Designing a minibinder against a MarR family regulator

A proline, its ring exposed on the face of a helix, sits in the middle of the site considered here. A glycine lies one turn away, and small polar residues, leucines and basic side chains surround them. The target is a DNA-binding MarR family transcriptional regulator from Actinomycetes, and the binder is a helical protein of 86 residues. Every structure and outcome below is a computer prediction, and none has been measured.

Target sequence: MAALSLDRQLCFALYSASRAMTAAYRPILTELNLTYPQYLVLLVLWEEERVTVGRLGERLQLDSGTLSPLLKRLEANGFVRRERSSDDERLVDVTLTPAGRRLERKAQCIPEELFSSTGMTEQEAADLRDAVRHLTDALYASQRKESA

Starting binder sequence: GPKEEMRRLFEEAYENGRITERQLNLLIEILNEFVEQEDYDEESLYSFYMRLARLVEYDDEVKDDIFDFLYENYGLDDEMVFNLAQ

Structure prediction before any mutation:
């Protein structure tokens, strides 16, 4: 078949995998009262503890319109705090509250539960993650070049 | 009503210097388009929110007020915004 068949399309494979991963996370995250995108925000904060909203959007590849509701709900639920940066008042810092920090311990089981259900080894998962990230970085670099 | 409250929100943001007159006029124009609709599905609410949020991209307080208003009055939540942005 030609390169245009659905089964040969990398774009569809990535689309399907993304939806399947989100669905697999949902029952686990529901027990923690988190949505998947809220969990992604917390993953960054558990690593960095304090980031600007701009940095957070870069890490998560989300525009500010999408990120703001996530931060608003996380703040309303008591897991994060937003404050003007002391270094530059135009910037907003996002930090964990004590409750947000404690939630990390409850979340530590998630990667093991998720990936053990797939039958993938740690190395296979890491190789796949690296390959997908390489593709993503290359596509964004190409897009910035054409927009400049 | 709810739409009159959102117009007031935009006008207060302008009066407080948080948005420009051009931003205010564009926000009101978008609000007027929304007022003409009788039924709102998730895609319409998402589109309305995103158009407003992009006009005030650098003012987190105004964006929060817009989102809170749509959350409380029309049921637009953060997961819906994330999913539709995909």
């Amino acid at each position: 078949m030609a390169a245009l068949s659905l089964d040969r399309q990398l774009c569809f494979a990535l689309y399907s995998a993304s939806r399947a991963m989100t669905a697999a996370y949902r029952p686990i995250l529901t027990e923690l009262n988190l949505t998947y995108p809220q969990y992604l925000v917390l993953l960054v904060l558990w690593e960095e503890e304090r980031v600007t909203v701009g940095r957070l959007g870069e890490r998560l590849q989300l525009d500010s319109g999408t990120l703001s509701p996530l931060l608003k709900r996380l703040e309303a639920n008591g897991f994060v705090r937003r404050e003007r940066s002391s270094d530059d008042e135009r910037l907003v810092d996002v930090t964990l509250t004590p409750a947000g920090r404690r939630l990390e311990r409850k979340a530590q089981c998630i990667p093991e539960e998720l990936f053990s259900s797939t039958g993938m080894t740690e190395q296979e998962a890491a190789d796949l993650r690296d390959a997908v990230r390489h593709l993503t970085d290359a596509l964004y670099a190409s897009q910035r070049k054409e927009s400049a | 009503g709810p739409k009159e409250e959102m117009r007031r929100l935009f006008e207060e943001a302008y009066e407080n210097g948080r948005i420009t007159e051009r931003q205010l006029n564009l926000l009101i124009e978008i609000l007027n388009e929304f007022v003409e609709q009788e039924d709102y599905d998730e895609e319409s609410l998402y589109s309305f929110y995103m158009r407003l949020a992009r006009l005030v991209e650098y003012d987190d307080e105004v964006k929060d007020d817009i989102f809170d208003f749509l959350y409380e009055n029309y049921g637009l939540d953060d997961e819906m915004v994330f999913n539709l942005a995909q």

The proline is target Pro69, and the glycine is Gly65. In the starting model, binder Tyr49, in helix 3, rests against both and hydrogen bonds to the Gly65 backbone. From binder helix 4, Phe67 lies over target Pro69, Lys72 and Arg73, while Asp64 and Asp68 form salt bridges with target Arg82 and Lys72, respectively. From helix 5, Asp78 hydrogen bonds to target Gln38, and Phe82 nestles among target Pro37, Leu62 and Thr66.

Each candidate is made from the best design so far, called the template, and is compared with it. Substitutions are always in the binder.

The first candidate changes Asp60 to Trp in helix 4 and is expected to be a stronger binder. The aspartate only grazes target Val92, whereas the tryptophan spreads across target Arg82, Glu83, Arg84 and Val92, in the strands beside the helical site. A broad indole ring can cover both a valine and the hydrocarbon stems of charged residues, which probably explains the gain. Elsewhere, binder Phe82 picks up target Leu40, and binder Tyr71 leaves target Arg73. This candidate becomes the template.

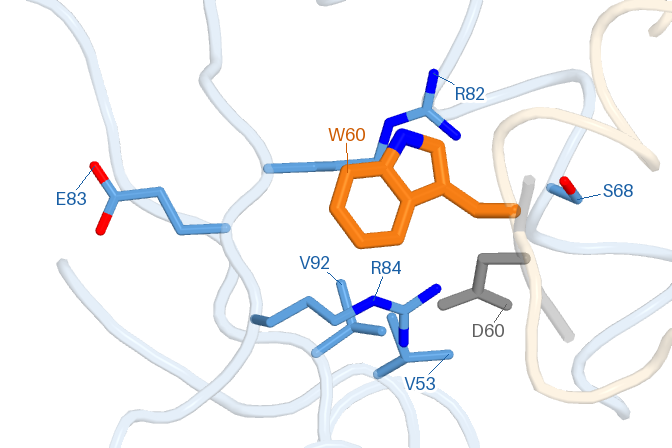
Asp60 to Trp beside target Arg82, Glu83, Arg84 and Val92, with the old side chain in gray, the new one in orange and target residues in blue. Only one of the repeated predictions is pictured each time, with dashes for its possible hydrogen bonds; the description keeps to bonds found in a majority of the models.

With Phe82 to Leu, in helix 5, the prediction is a much weaker binder. The phenylalanine reaches target Pro37, Leu40, Leu62 and Thr66, but the leucine keeps only Pro37. The hydrogen bond from binder Asp78 to target Gln38 also disappears. Leucine is hydrophobic too, so the likely problem is size and shape: it cannot span the patch that the ring covers. Phe82 stays.

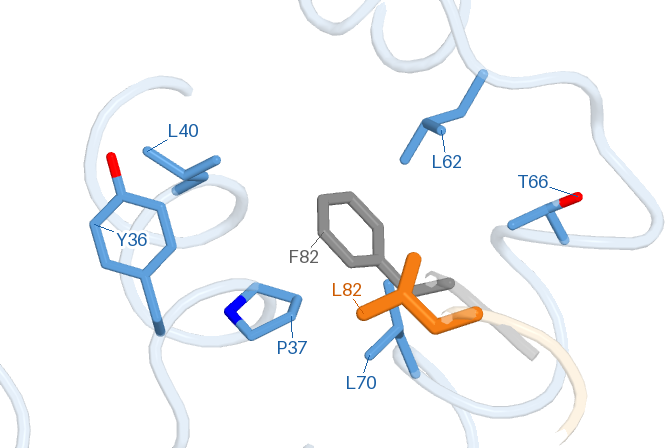
Phe82 to Leu, with target Pro37, Leu40, Leu62 and Thr66 among the residues drawn.

Changing Glu57 to Ile, in the loop before helix 4, leaves the expected strength about the same. Either side chain only brushes target Ser64, so the added hydrocarbon seems to find little to cover. The template is unchanged.

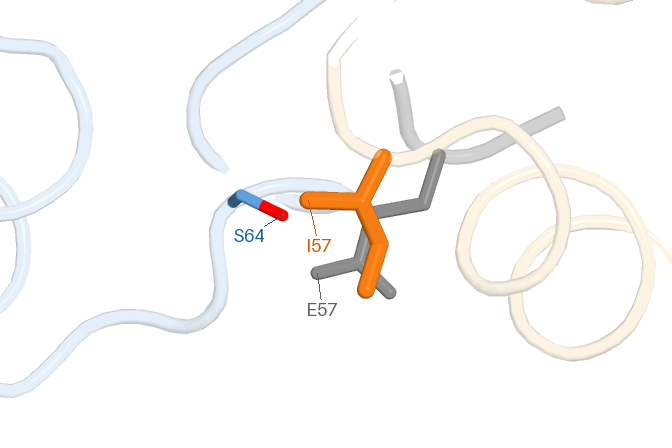
Glu57 to Ile near target Ser64.

The candidate combining Tyr49 to Arg with Glu57 to Asp is expected to be a far weaker binder. It has no reliable modelled placement on the target, so its contacts cannot be described. Suspicion falls on losing the tyrosine, whose ring can lie close against target Gly65 because glycine has no side chain in the way. A flexible, charged arginine is a poor imitation of that ring. The two substitutions are not separated, however, and neither is kept.

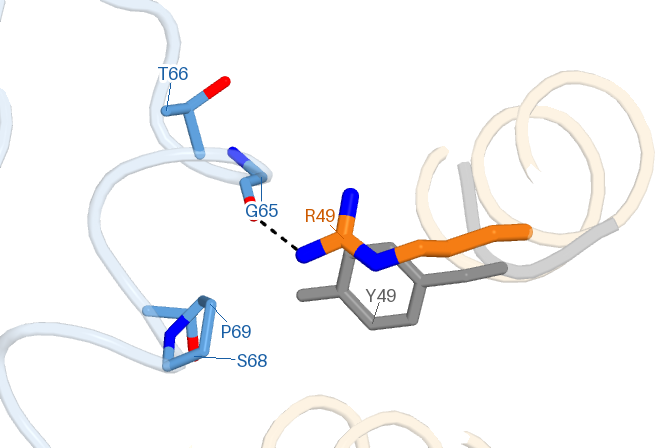
Tyr49 to Arg beside target Gly65, Thr66, Ser68 and Pro69.

Leu9 to Val together with Ala85 to Ser gives what is expected to be a stronger binder. Position 9, in helix 1, has no lasting contact with the target in either form. Position 85, in helix 5, touches target Thr66 both before and after. Serine is a reasonable neighbor for threonine, but no new hydrogen bond appears. Nearby, binder Val81 regains a contact with target Pro69 that it had at the start, and binder Phe82 gives up target Leu40. These shifts do not clearly explain the gain, and both substitutions enter the template with the credit undivided.

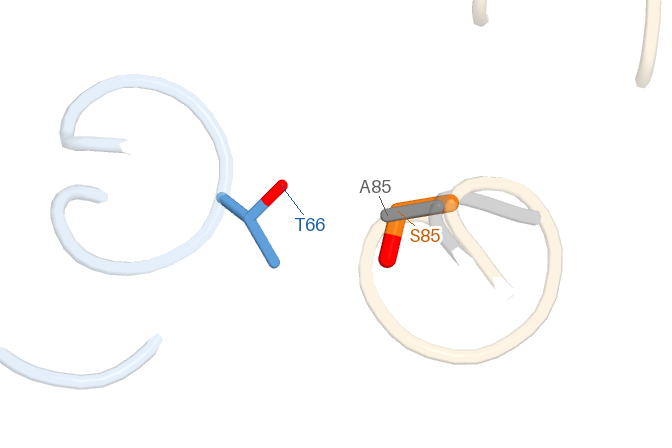
Ala85 to Ser next to target Thr66.

When Tyr49 to Leu is paired with Gln86 to Val, a much weaker binder is expected. Leu49 makes no consistent contact, so the tyrosine's hydrogen bond to target Gly65 and its cover over Gly65 and Pro69 are gone. At the chain's end, Val86 loses only a glancing contact with target Leu62. New hydrogen bonds to target Ser64, Thr66 and Ser68 form elsewhere, apparently without compensating. The tyrosine is again the likelier cause, and the template stands.

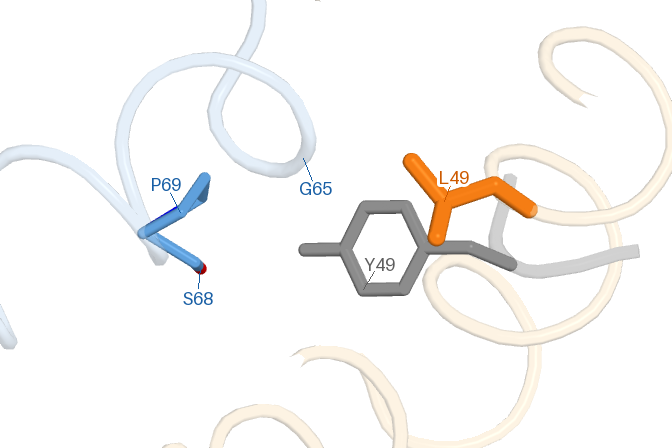
Tyr49 to Leu beside target Gly65, Ser68 and Pro69.

Met6 to Phe, in helix 1, makes no appreciable difference to predicted binding. Neither residue engages the target steadily. A salt bridge that the template makes between binder Glu79 and target Arg26 drops out, which suggests that this pairing contributes little. Met6 is retained.

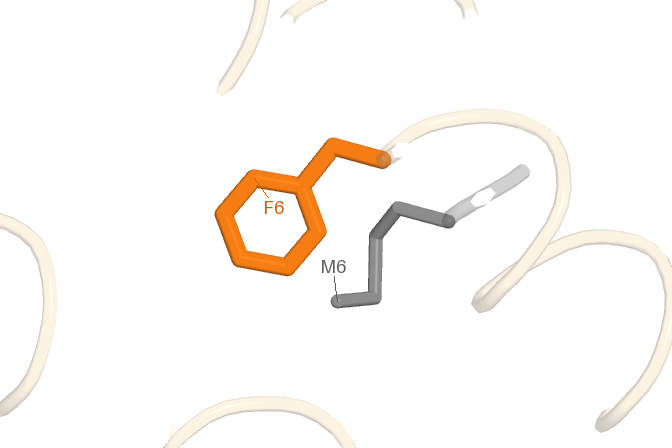
Met6 to Phe, with no target residue close enough to be drawn.

A candidate carrying Glu79 to Ala and Phe82 to Arg, both in helix 5, is expected to be a far weaker binder. The model finds no dependable arrangement for the complex. In the template, Glu79 touches target Thr35 and pairs with Arg26, while Phe82 covers target Pro37, Leu62 and Thr66. Alanine would shorten the first side chain, and arginine would put a charge on a largely nonpolar patch. This pair alone cannot apportion the damage, and it is set aside.

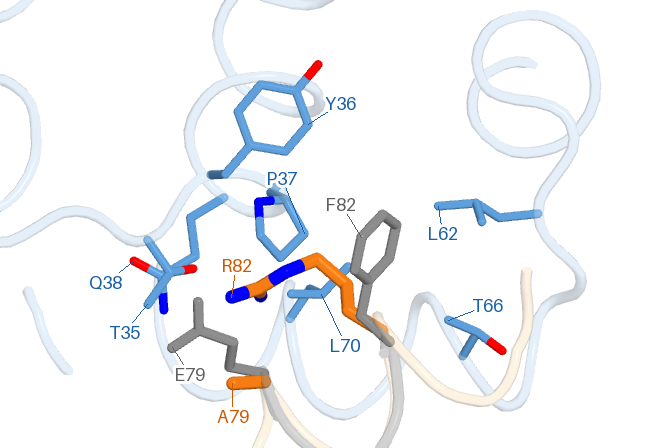
Phe82 to Arg and Glu79 to Ala, laid onto the earlier design's pose, near target Thr35, Pro37, Leu62 and Thr66.

For Asp59 to Glu, in the loop before helix 4, expected binding is essentially unchanged. Both acids form a salt bridge with target Arg84, and flexible partners can presumably absorb the extra methylene. The template keeps Asp59.

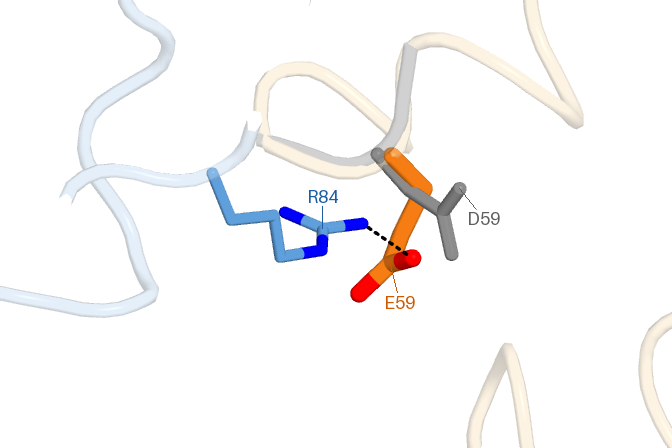
Asp59 to Glu beside target Arg84.

Tyr58 to Asp with Asn83 to Asp is expected to bind about as well as the template. Loop residue 58 loses its contact with target Arg90 but keeps a backbone hydrogen bond to target Arg84, a bond that needs no particular side chain. Position 83, in helix 5, has no regular target partner either way. Binder Glu57 gains a hydrogen bond to target Ser64, and the Glu79 salt bridge lapses. The pair is not adopted.

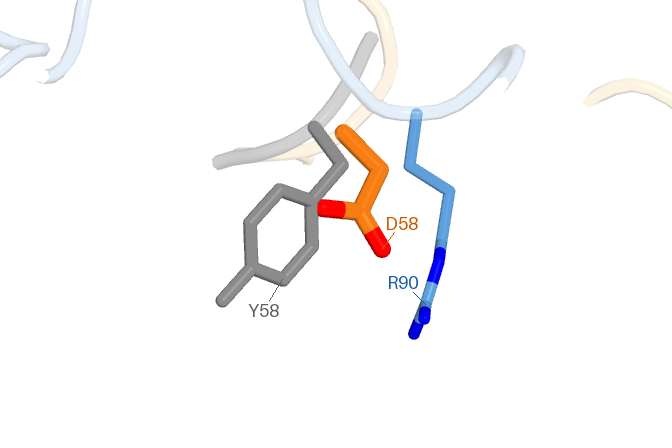
Tyr58 to Asp near target Arg90.

Phe82 to Arg on its own is expected to make a much weaker binder. Once more, no trustworthy pose emerges. This substitution is therefore enough to account for the earlier result with Glu79 to Ala. Taken with the leucine variant, it suggests that target Pro37, Leu62 and Thr66 call for a side chain that is both broad and nonpolar. The phenylalanine remains.

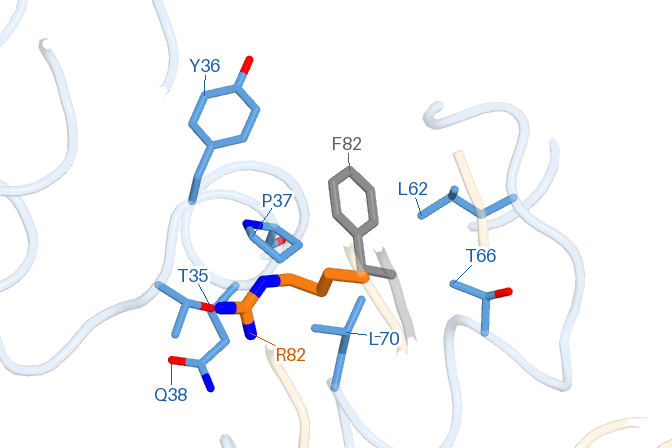
Phe82 to Arg, laid onto the earlier design's pose, near target Pro37, Leu62 and Thr66.

From Lys63 to Pro and Gln86 to Ile comes a candidate expected to be a far weaker binder. Lys63 lies against target Ser68, which the proline scarcely reaches. Residue 86 skims target Leu62 as before, and the dispensable-looking Glu79 salt bridge is lost. These small changes hardly explain so large a drop. Proline lacks the backbone NH used in helical hydrogen bonding and may disturb helix 4, which carries Trp60, Asp64 and Phe67, though it is not tested alone. Neither substitution is kept.

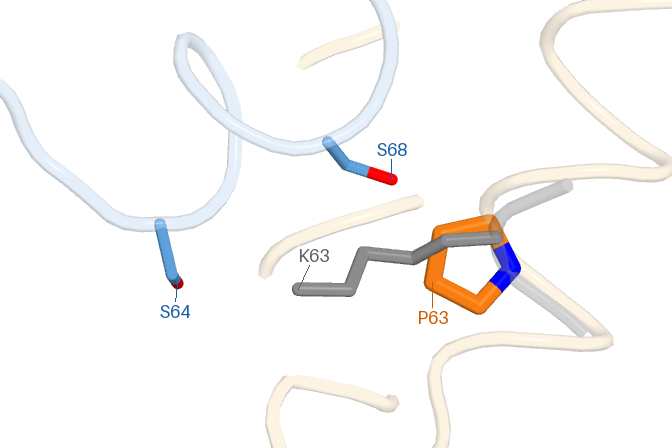
Lys63 to Pro near target Ser64 and Ser68.

Combining Asp59 to Leu with Phe67 to Val yields a binder of roughly unchanged expected strength. Leu59 cannot form the salt bridge with target Arg84, but binder Glu61 takes it over. Val67 still touches target Pro69 and Lys72, as the phenylalanine does in this template. A smaller nonpolar side chain thus seems adequate at 67, at least in this combination. The template stays as it is.

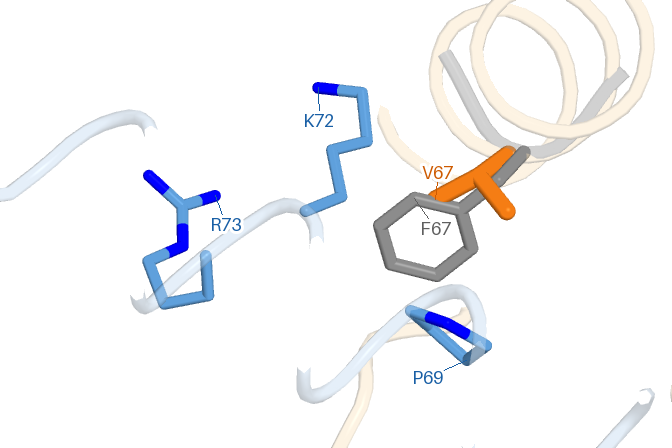
Phe67 to Val beside target Pro69, Lys72 and Arg73.

The pairing of Tyr58 to Asp and Val81 to Ile is expected to be a stronger binder. Asp58 now makes only a faint contact with target Arg84. Ile81, in helix 5, meets target Thr66 and Pro69 just as valine does, and its extra carbon may fill that space more snugly. Binder Phe67 extends to target Arg73, and binder Glu57 hydrogen bonds to target Ser64, while the salt bridges from binder Asp59 and Glu79 are lost. Because Asp58 brought no gain in its earlier pairing, the isoleucine is the more plausible source, although no variant isolates it. Both join the template.

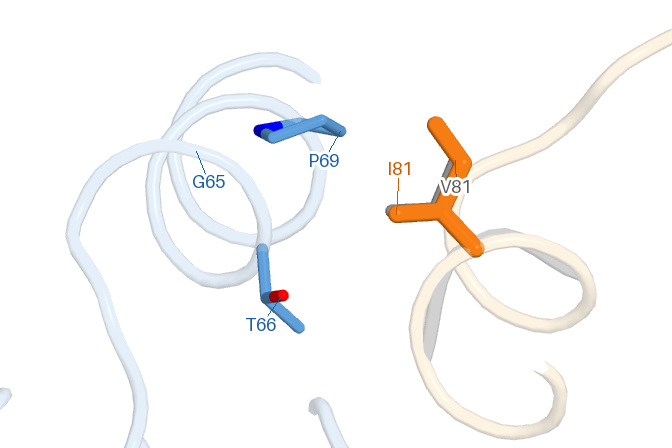
Val81 to Ile beside target Gly65, Thr66 and Pro69.

With Phe67 to His and Glu79 to Ala, a much weaker binder is expected. Histidine keeps target Pro69 but loses Lys72 and Arg73. Alanine hardly reaches target Thr35, whereas the template's glutamate rests against Thr35 and Pro37. Since valine was tolerated at 67, any fault in histidine probably lies in its polarity more than its size. Lost packing at 79 could matter as well, and both original residues stay.

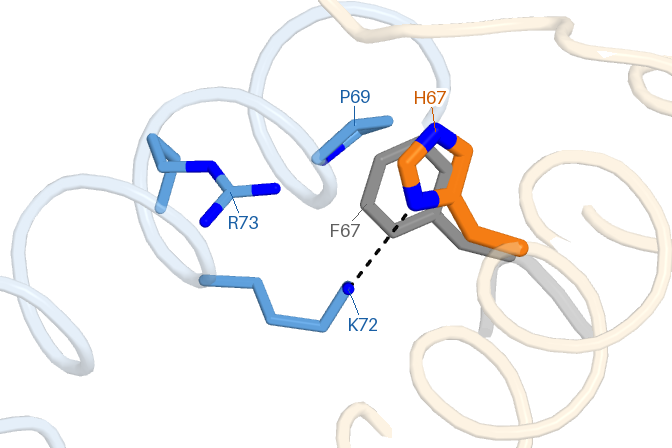
Phe67 to His beside target Pro69, Lys72 and Arg73.

Tyr49 to Ile with Asp78 to Leu is expected to give a far weaker binder. No convincing docked structure is obtained. The pair removes the groups that hydrogen bond to the target's Gly65 backbone and to Gln38, and it puts hydrocarbon in place of an acid close to target Arg73. Either loss could be responsible, so the role of Asp78 remains uncertain. The template is retained.

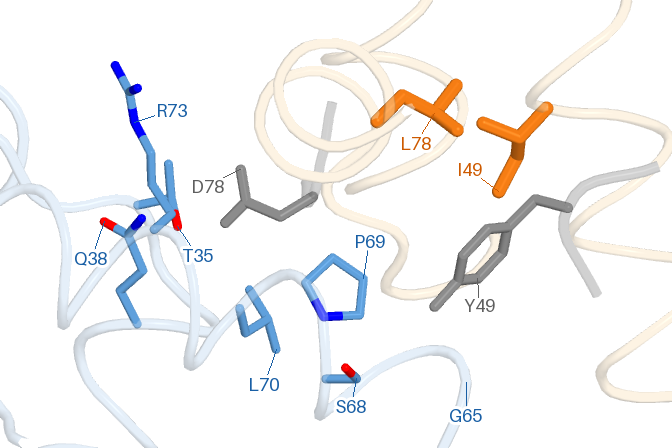
Asp78 to Leu and Tyr49 to Ile, with target Gln38, Gly65, Pro69, Leu70 and Arg73 among the residues drawn.

The best design overall carries Leu9 to Val, Tyr58 to Asp, Asp60 to Trp, Val81 to Ile and Ala85 to Ser. It is expected to be a much stronger binder than the starting design, and its interface is modelled with confidence.

Final binder sequence: GPKEEMRRVFEEAYENGRITERQLNLLIEILNEFVEQEDYDEESLYSFYMRLARLVEDDWEVKDDIFDFLYENYGLDDEMIFNLSQ

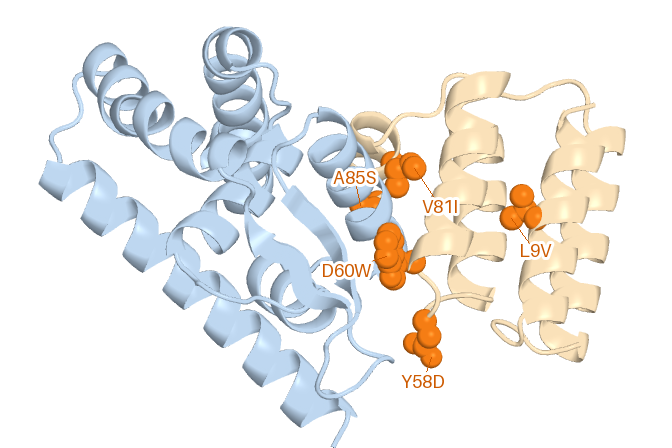
The whole final complex, with the target in pale blue, the binder in pale orange and the side chains that differ from the start as orange spheres.

For this target, the predictions favor large aromatic residues at three binder positions: tryptophan at 60 over target Arg82, Arg84 and Val92, phenylalanine at 82 against target Pro37, Leu62 and Thr66, and tyrosine at 49 against target Gly65 and Pro69. The first two rest on single substitutions, while the case for Tyr49 comes from pairs. Around target Pro69, the predictions also lean toward nonpolar side chains at binder 67 and 81, with phenylalanine and isoleucine in the best design.

Among the polar contacts, the favored design keeps binder Asp78 at target Gln38, Asp64 at target Arg82 and Asp68 at target Lys72, though none is tested singly. The salt bridges to target Arg26 and Arg84 appear expendable, and binder loop positions 57 to 59 accept varied chemistry. The predictions argue against leucine or arginine at 82 and, less directly, against replacing Tyr49, placing proline at 63, or combining histidine at 67 with alanine at 79.